Designing a minibinder against a large polyvalent protein-associated domain

A threonine, set between a proline and a glycine in a short loop, is the landmark of this site on the Large polyvalent protein-associated domain-containing protein from Eubacteriales. The 91-residue starting minibinder rests its first two helices against that loop. Every structure and every change in binding described here comes from computation, not measurement.

Target sequence: MRREVFTKKEEHRDIPIIKHILFSGKQNIPWKDVEQYLKRYIGNSVIVKEYQDSIEIGSDFPDEYSASNYTKSLRGATAKAKANAAQIIEEIISTATNKRWSENKKEKHKQDARKGWYRYDASFGIVVQGSNEGNARLNQYHHATLVIRNGPTGLFLYDMINIKKKRVSRLSQIDYTVENRFLSH

Starting binder: SRRLSPLEYRIVEHRLVDPAARAAALQRQGEQILEALRKVLADLRRRGPGASSEQRDFARKIRRHATRFLERHGDALSPAARAELERVAAQ

Predicted complex (target, then binder):
């Protein structure tokens, strides 16, 4: 499947970019709409390029992502960033780094996370729409943690947490890379 | 010297994963599912009427996942691996 992704190279890796704000609200993020949107990914498997891990997006993910205790605590720009990252969740998985493992300590996950948990570092950005003379500029840059359940039938994306906005000024000088690949060549 | 311009970006068309790597990863996951399914079914047989509702629910979840995996990704498996997973999921 072909995808159009705006990427920015930083230390030999692509940073997925949100181009459009799809989820916003007058007072609160429409998390039920985000949940519904995420259902489109159920059953998909995404390869983490650095490790060649296959991560499945399971049926529990839309609810966890939209309604976890972490998500309920989010406000303002960070909530908006998490909501709109739903549009590029597969790209965020594909470019994840710094894989680490921990054992499962939660009784309710005794079976479905009995091989433990993986966490990965993730990054994504948001560009300014309608900015400057012919070029979009990176408006926001975020770090986050992907939480992966390691169960008996594979690895499942569970949530994205610890979203922190990062200073953009150094990144504004790094060129984005366009890769055009003709599949029917 | 040339001035550094603001950041540029371009639309990137790319596949999320190399097709061969994806196929290999799906084959490995199919093998994991098959092994997990065999184990939970053997556990249920061993425990018989003594199996808990939690154990039965877990086996149902594994069987359901196997069924969905076959439906969505069965073509990524070798014919023999696909047939075996189908056979065990039907037990």
């Amino acid at each position: 499947m072909r995808r159009e992704v705006f990427t920015k190279k930083e230390e030999h890796r692509d940073i997925p970019i949100i181009k459009h704000i799809l989820f916003s609200g007058k007072q609160n993020i429409p998390w039920k709409d985000v949940e519904q949107y995420l259902k489109r990914y159920i059953g998909n498997s995404v390869i983490v390029k650095e490790y060649q891990d296959s991560i499945e997006i399971g049926s529990d993910f839309p609810d966890e992502y939209s309604a976890s205790n972490y998500t309920k605590s989010l406000r303002g720009a960070t909530a908006k960033a998490k909501a709109n990252a739903a549009q590029i969740i597969e790209e965020i998985i594909s470019t994840a780094t710094n894989k680490r493992w921990s054992e499962n300590k939660k009784e309710k996950h005794k079976q479905d996370a009995r091989k433990g948990w993986y966490r990965y570092d993730a990054s994504f950005g948001i560009v300014v729409q309608g900015s400057n003379e012919g070029n979009a500029r990176l408006n926001q840059y975020h770090h986050a943690t992907l939480v992966i359940r390691n169960g008996p039938t594979g690895l499942f994306l569970y949530d994205m947490i610890n979203i922190k906005k990062k200073r953009v000024s150094r990144l504004s000088q790094i060129d984005y890379t366009v890769e055009n690949r003709f599949l029917s060549h | 010297s040339r001035r550094l311009s603001p950041l540029e970006y371009r639309i990137v068309e790319h596949r999320l994963v190399d097709p061969a790597a994806r196929a290999a990863a799906l084959q490995r996951q199919g093998e994991q599912i098959l092994e997990a399914l065999r184990k939970v079914l053997a556990d249920l047989r061993r425990r018989g009427p003594g199996a808990s509702s939690e154990q039965r629910d877990f086996a149902r979840k594994i069987r359901r996942h196997a069924t969905r995996f076959l439906e969505r990704h069965g073509d990524a498996l070798s014919p023999a691996a696909r047939a075996e997973l189908e056979r065990v999921a039907a037990q």

The threonine, target Thr153, meets binder Gln29 and Ile33 from helix 1 and Ile62 and His65 from helix 2. Each round modifies the best design so far. Substituted residues are always the binder's, and the residues they contact are the target's.

Round 1 makes Leu7→Glu + Tyr9→Leu + Ile11→Gln + Phe58→Arg. On the binder's strand, Leu7 grazes Leu171, Tyr9 grazes Lys19 and Ile11 is free, while Phe58 in helix 2 lies against Gln111 and Pro152. The variant ranks far worse, with no reliable binding pose. Exchanging several hydrophobic side chains for polar ones may be responsible.

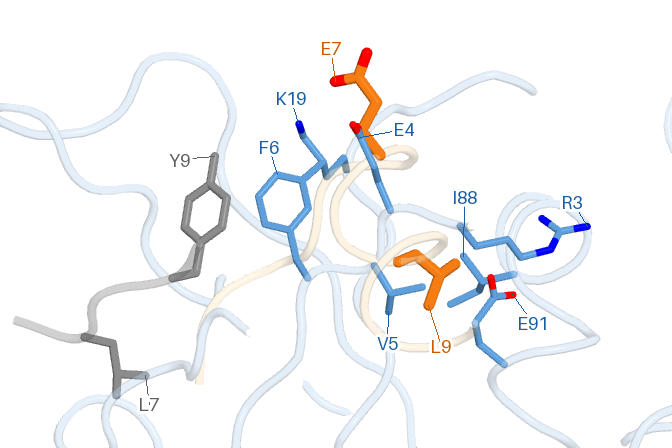
Tyr9→Leu and Leu7→Glu on the earlier pose near target Phe6 and Lys19, with old side chains gray, new ones orange and target residues blue. The close-ups each come from a single predicted structure, whose polar contacts are dashed; the description keeps to bonds found in a majority of the models.

Round 2 tries Leu16→Lys, at a loop position that brushes Lys49. This is predicted to impair binding. The pose shifts and the new lysine finds no lasting partner, perhaps because Lys49 repels it.

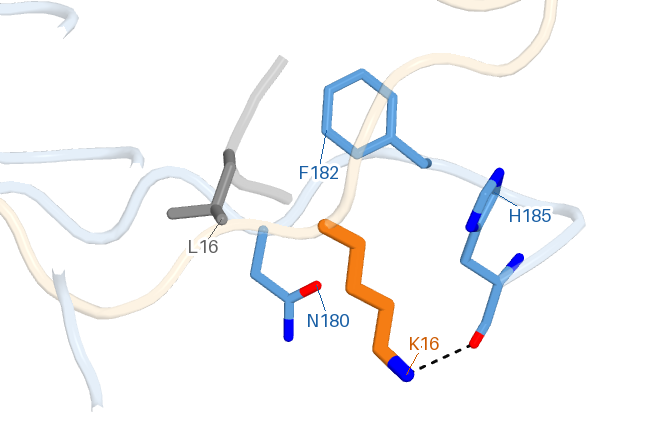
Leu16→Lys in the new pose, with target Asn180, Phe182 and His185.

Round 3 combines Leu7→Phe + Glu8→Met + Glu54→Lys + Phe58→Leu. Leu7 skims Leu171, Glu8 is unengaged, Glu54 in helix 2 skims Gln111, and Phe58 covers Gln111 and Pro152. The combination ranks worse. Phe7 and Lys54 have no partners, Met8 grazes Lys8, and Leu58 only brushes Gln111, so lost packing may contribute.

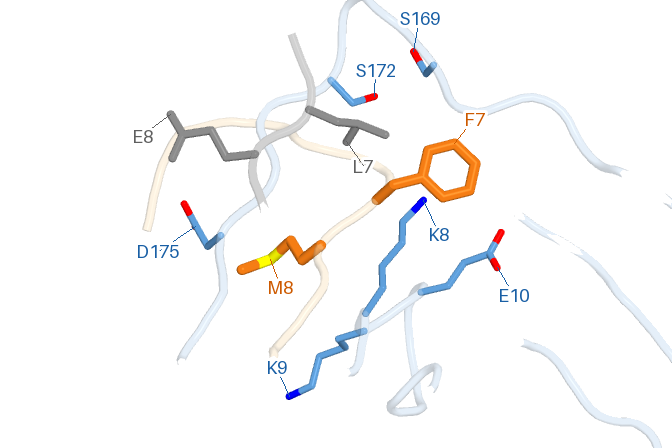
Leu7→Phe and Glu8→Met in the new pose, with target Lys8 and Ser172.

Round 4 makes Gln32→Arg in helix 1, where the glutamine lightly touches Lys115 and the Thr153 loop. It is predicted to improve binding and is carried forward. In a shifted pose, the arginine hydrogen-bonds to Asn150 and the backbone of Gly151 and Pro152, and lies along Thr153 and Gly154. Its reach and hydrogen-bond donors suit backbone carbonyls, which probably outweighs the like charge of Lys115.

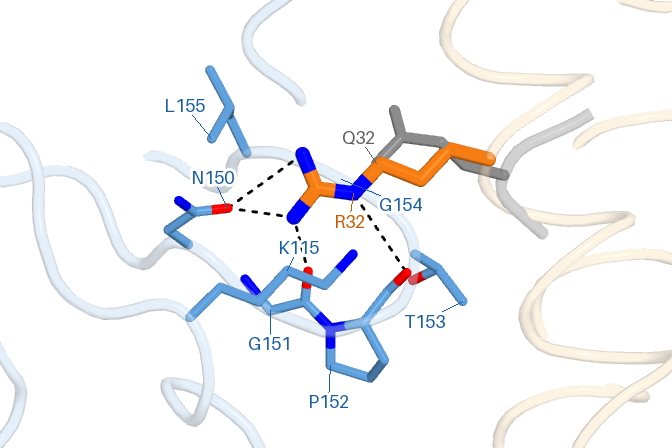
Gln32→Arg with target Lys115 and Asn150 through Leu155.

Round 5 tests Ser1→Tyr + Arg2→Ala + Ala25→Leu + Phe58→Asp. The first two residues are free, Ala25 in helix 1 touches Ile47, and Phe58 meets Gln111, Arg114 and Pro152. The set is predicted to destabilize the complex greatly. No dependable pose emerges, possibly because of crowding at Ile47 or a charge beside Pro152.

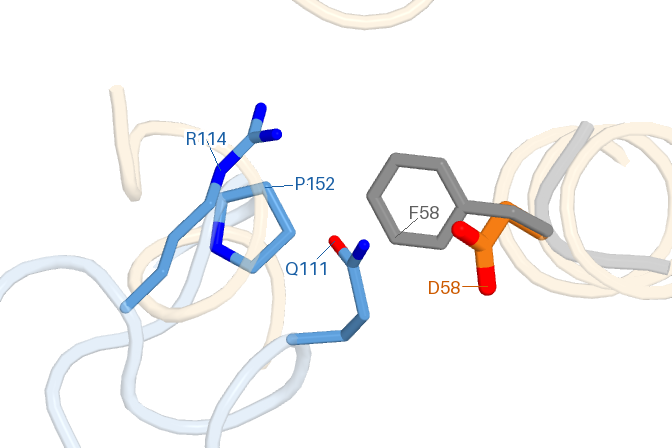
Phe58→Asp on the earlier pose, with target Gln111, Arg114 and Pro152.

Round 6 brings Ile11→Ser + Ala25→Val + Arg32→Asn + His73→Asn. Ile11 is free, Ala25 touches Ile47, Arg32 holds the Thr153 loop, and His73 in helix 2 hydrogen-bonds to the Gly43 backbone. The result ranks far worse. Ser11 bonds to Arg2 and Val25 still meets Ile47, but Asn32 only grazes the loop and Asn73 loses contact. Asparagine is plausibly too short at both sites.

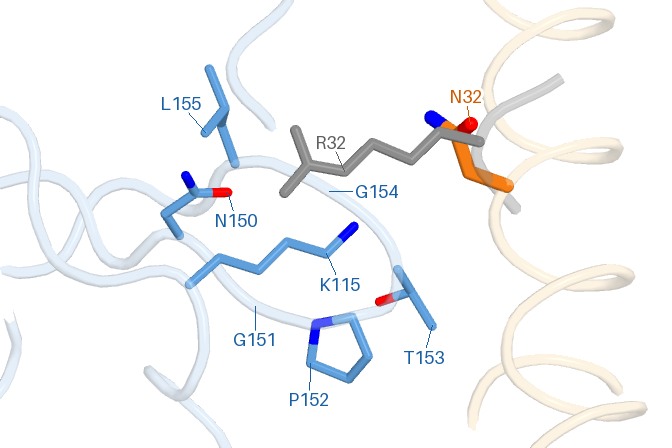
Arg32→Asn with target Asn150, Pro152 and Thr153.

Round 7 makes Ile11→Val + Gln29→Ala + Ala36→His + Ile62→Met. Ile11 has no steady partner, Gln29 hydrogen-bonds to Ser54 and Glu56, and Ala36 and Ile62 sit against Pro152. These substitutions are predicted to diminish binding sharply, and the binder cannot be placed reliably. Alanine cannot make the glutamine's bonds, and histidine may crowd the proline.

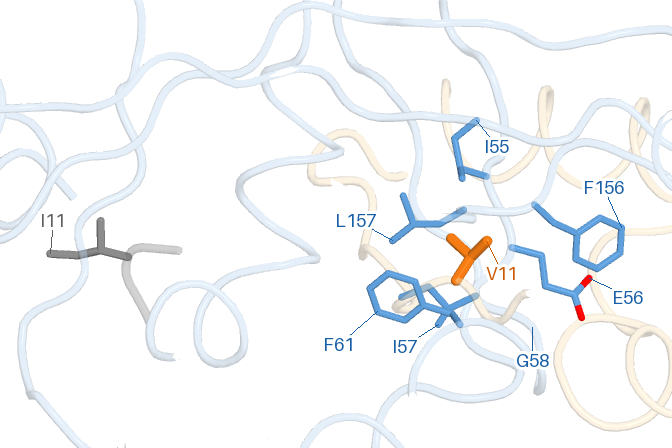
Ile11→Val on the earlier pose, with target Glu56, Phe61 and Phe156.

Round 8 tries Arg2→Met + Leu26→Tyr + Gln29→Thr + His73→Tyr. Arg2 is free, Leu26 in helix 1 skims Ser45 and Ser54, Gln29 bonds to Ser54 and Glu56, and His73 to Gly43. The variant ranks far worse and its pose is uncertain. Disrupted hydrogen bonds at positions 29 and 73 are one possible cause.

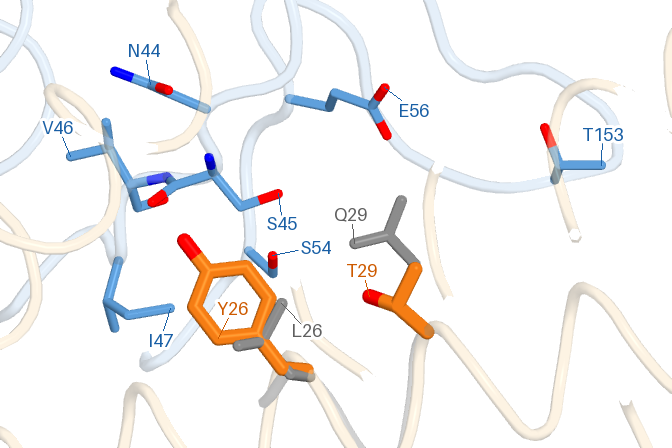
Gln29→Thr and Leu26→Tyr on the earlier pose, with target Ser45, Ser54 and Glu56.

Round 9 combines His14→Tyr + Phe58→Glu + Arg72→Ser + His73→Ser. Loop residue His14 is unengaged, Phe58 lies by Arg114 and Pro152, and Arg72 and His73 bond to the Gly43 backbone. This is predicted to impair binding severely. The binder docks differently, with Tyr14 against Met1, Arg3 and Glu90, and Glu58 in a salt bridge with Arg114. These gains apparently cannot replace the hold around Gly43, which the short serines give up.

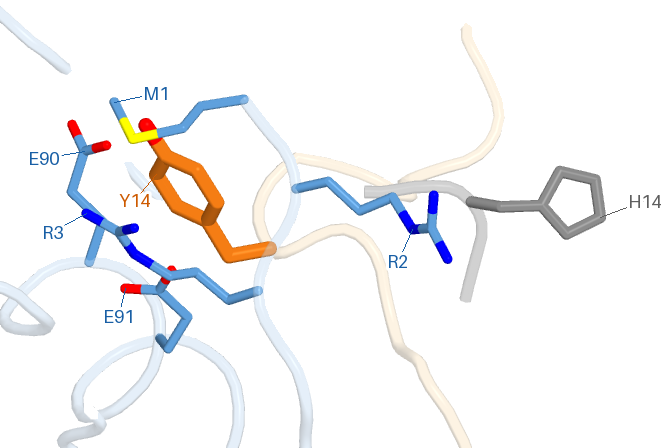
His14→Tyr in the new pose, with target Met1, Arg3 and Glu90.

Round 10 tests Arg15→Leu + Arg32→Asn + Phe58→Arg + His73→Asn. Loop residue Arg15 forms a salt bridge with target Asp14, Arg32 and Phe58 meet Pro152, and His73 bonds to Gly43. The design ranks far worse, without a trustworthy pose. The asparagines of round 6 recur, so lost reach may again contribute.

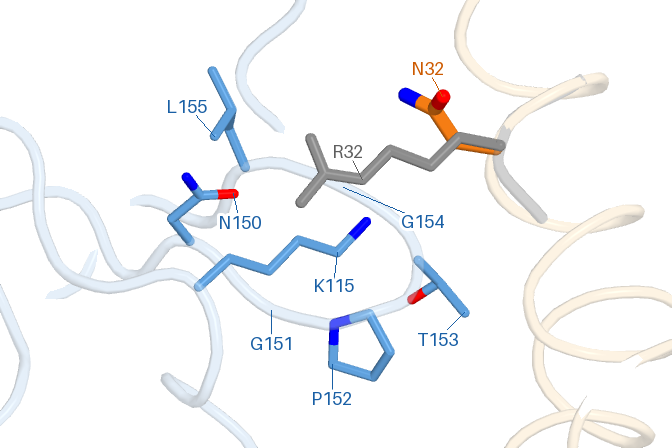
Arg32→Asn on the earlier pose, with target Lys115, Asn150 and Gly151.

Round 11 makes His14→Asp + Ala21→Val + Phe58→Tyr + Val88→Ala. His14 and helix 3's Val88 lack partners, Ala21 in helix 1 grazes Gln52, and Phe58 rests on Gln111, Arg114 and Pro152. The set is predicted to stabilize the complex, and all four join Arg32 in the best design so far. Val21 now presses against Gln52, Asp14 skims Lys49 and Glu91, Tyr58 makes only light contact, and Ala88 none. Elsewhere, binder Ile11 reaches target Ala136 and binder Arg15 gains a salt bridge with target Glu91, though binder Arg32 and Arg72 lose some contacts. The added packing and charge pairing may explain the gain, but no substitution can be credited alone.

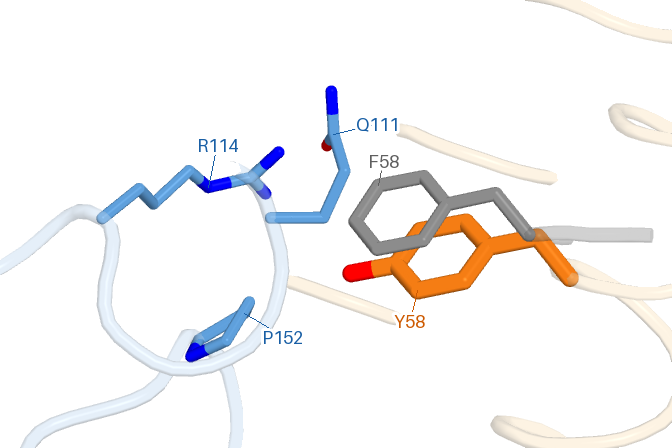
Phe58→Tyr with target Gln111, Arg114 and Pro152.

Round 12 tries Val12→Lys on the strand. The valine nestles against target Asp14 and Pro16 and pairs its backbone with Ile15. The substitution is predicted to diminish binding. Lys12 has no steady contact, and binder positions 7 to 9 lose backbone bonds to target Arg13 and Ser172. A nonpolar, strand-favoring valine probably helps keep the whole segment aligned.

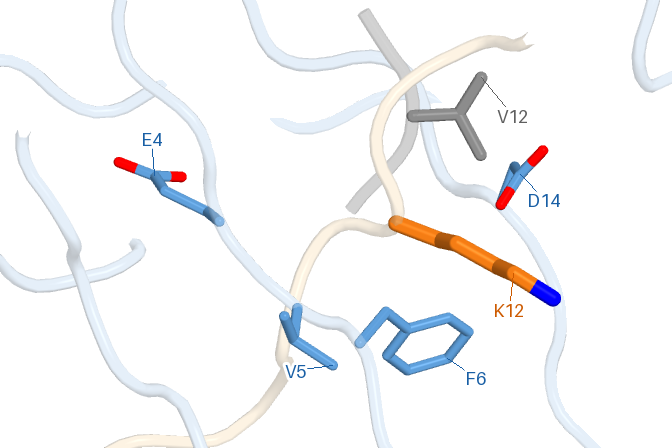
Val12→Lys in the new pose, with target Val5, Phe6 and Asp14.

Round 13 brings Leu7→Ile + Tyr9→Phe + Leu16→Tyr + Arg32→Ile. Leu7 lies against Arg13 and Leu171, Tyr9 hydrogen-bonds to Gln173, the Leu16 backbone to Lys49, and Arg32 to Asn150 and Gly151. The variant ranks far worse and has no convincing pose. Losing the tyrosine hydroxyl and the arginine's donors could both matter.

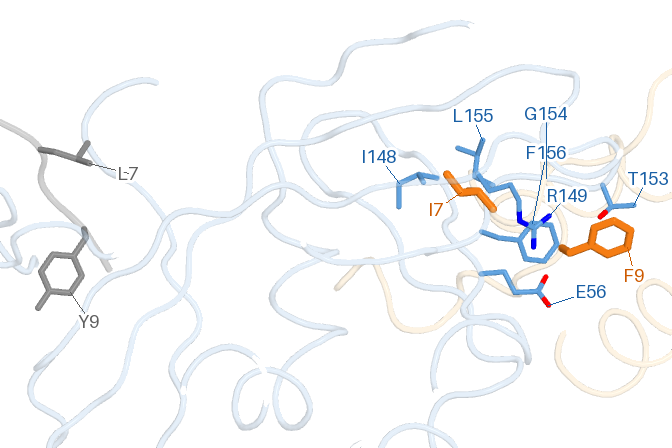
Tyr9→Phe and Leu7→Ile on the earlier pose, with target Glu56, Thr153 and Phe156.

Round 14 combines Ser1→Glu + Glu8→Gln + Tyr9→Trp + Asp14→Glu. Ser1 is free, Glu8 pairs its backbone with Arg13, Tyr9 sits among Ile15, Leu138 and Leu171, and binder Asp14 skims Lys49 and Glu91. This is predicted to destabilize the complex. Trp9 keeps hydrophobic contacts but pairs its backbone with Val5, Gln8 and Glu14 touch only lightly, and Glu1 stays free. Binder Leu7 loses its hold, suggesting that the larger ring may displace the strand.

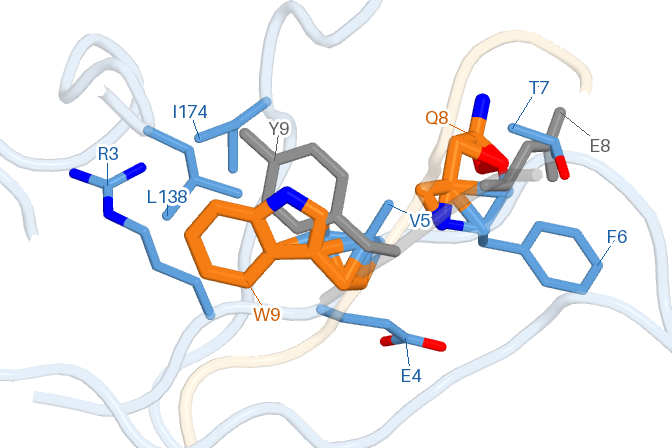
Tyr9→Trp and Glu8→Gln with target Val5, Leu138 and Ile174.

Round 15 tests Leu7→Ala + Ile11→Asp + Val12→Leu + Val21→Arg. Leu7 rests on Arg13 and Leu171, Ile11 on Ile17 and Ala136, Val12 on Pro16, and Val21 on Gln52. The set is predicted to impair binding greatly, leaving the pose unresolved. Trimming the leucine and putting a charge on a nonpolar patch are likely liabilities.

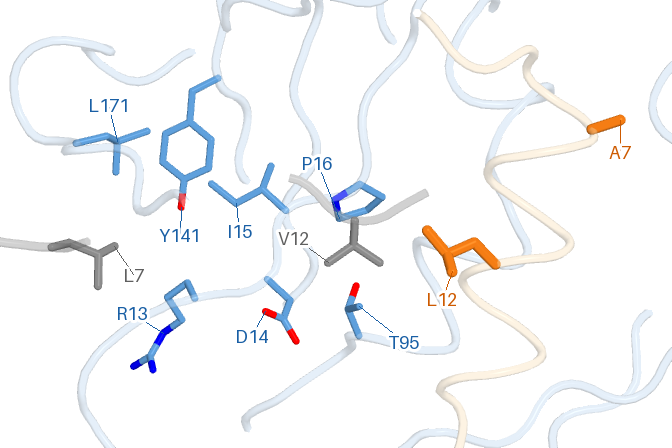
Val12→Leu and Leu7→Ala on the earlier pose, with target Arg13, Pro16 and Leu171.

Round 16 makes Val12→Thr + Asp14→His + Ala81→Leu + Ala89→Val. Val12 pairs with Ile15 beside Pro16, binder Asp14 brushes Lys49 and Glu91, and both alanines in helix 3 lack target contacts. The variant ranks worse. Thr12 and His14 now pair with the backbone of Val5 and Arg3, binder Leu7 comes loose, and Leu81 and Val89 remain unengaged. As in round 12, a polar residue at position 12 may upset the strand pairing.

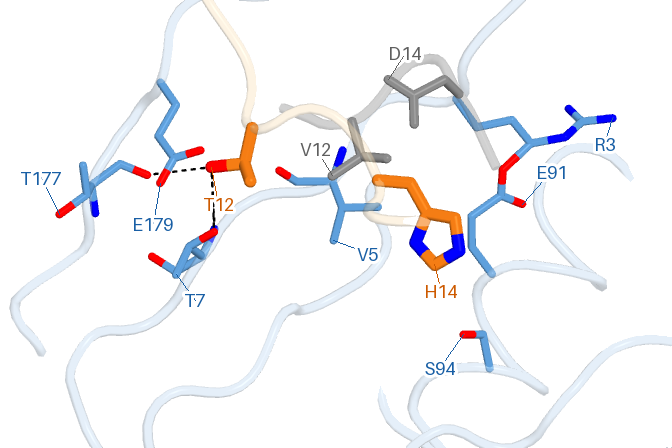
Val12→Thr and Asp14→His in the new pose, with target Arg3, Val5 and Glu91.

The best design overall comes from round 11. It carries His14→Asp + Ala21→Val + Gln32→Arg + Phe58→Tyr + Val88→Ala, ranks far better than the start, and has a confidently predicted interface.

Final binder: SRRLSPLEYRIVEDRLVDPAVRAAALQRQGERILEALRKVLADLRRRGPGASSEQRDYARKIRRHATRFLERHGDALSPAARAELERAAAQ

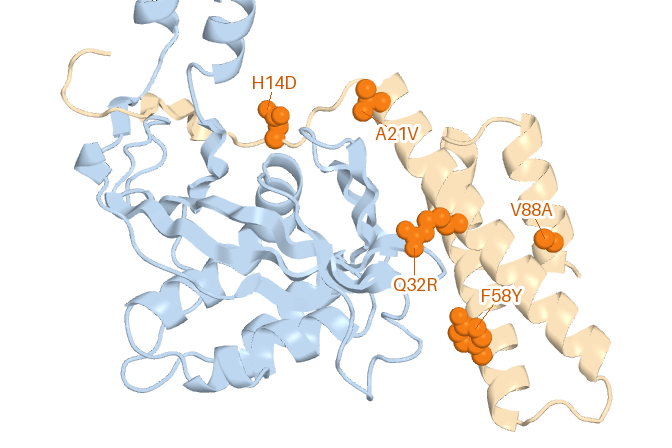
The final complex, with the target pale blue, the binder pale orange and side chains that differ from the start as orange spheres.

The predictions favor a binder that holds the target's Thr153 loop with helices and pairs a strand with the target's backbone at Arg13 to Ile15 and Ser172 to Ile174. The clearest preferences, each tested alone, are arginine over glutamine at binder position 32, valine over lysine at 12, and leucine over lysine at 16.

The rest is inferred from modelled contacts and combined substitutions. The strand favors well-fitting hydrophobic side chains at Leu7, Tyr9 and Ile11, and binder Arg15 complements target Glu90 and Glu91. On the helices, Val21, Ile33, Ala36 and Ile62 supply nonpolar packing, Gln29 and His65 supply hydrogen bonds to target Glu56, and Arg72 and His73 reach the target backbone around Gly43. Position 58 fares best as an aromatic residue. The predictions disfavor a charge there, polar replacements for the strand's hydrophobic residues, and shorter side chains at positions 29, 32, 72 and 73.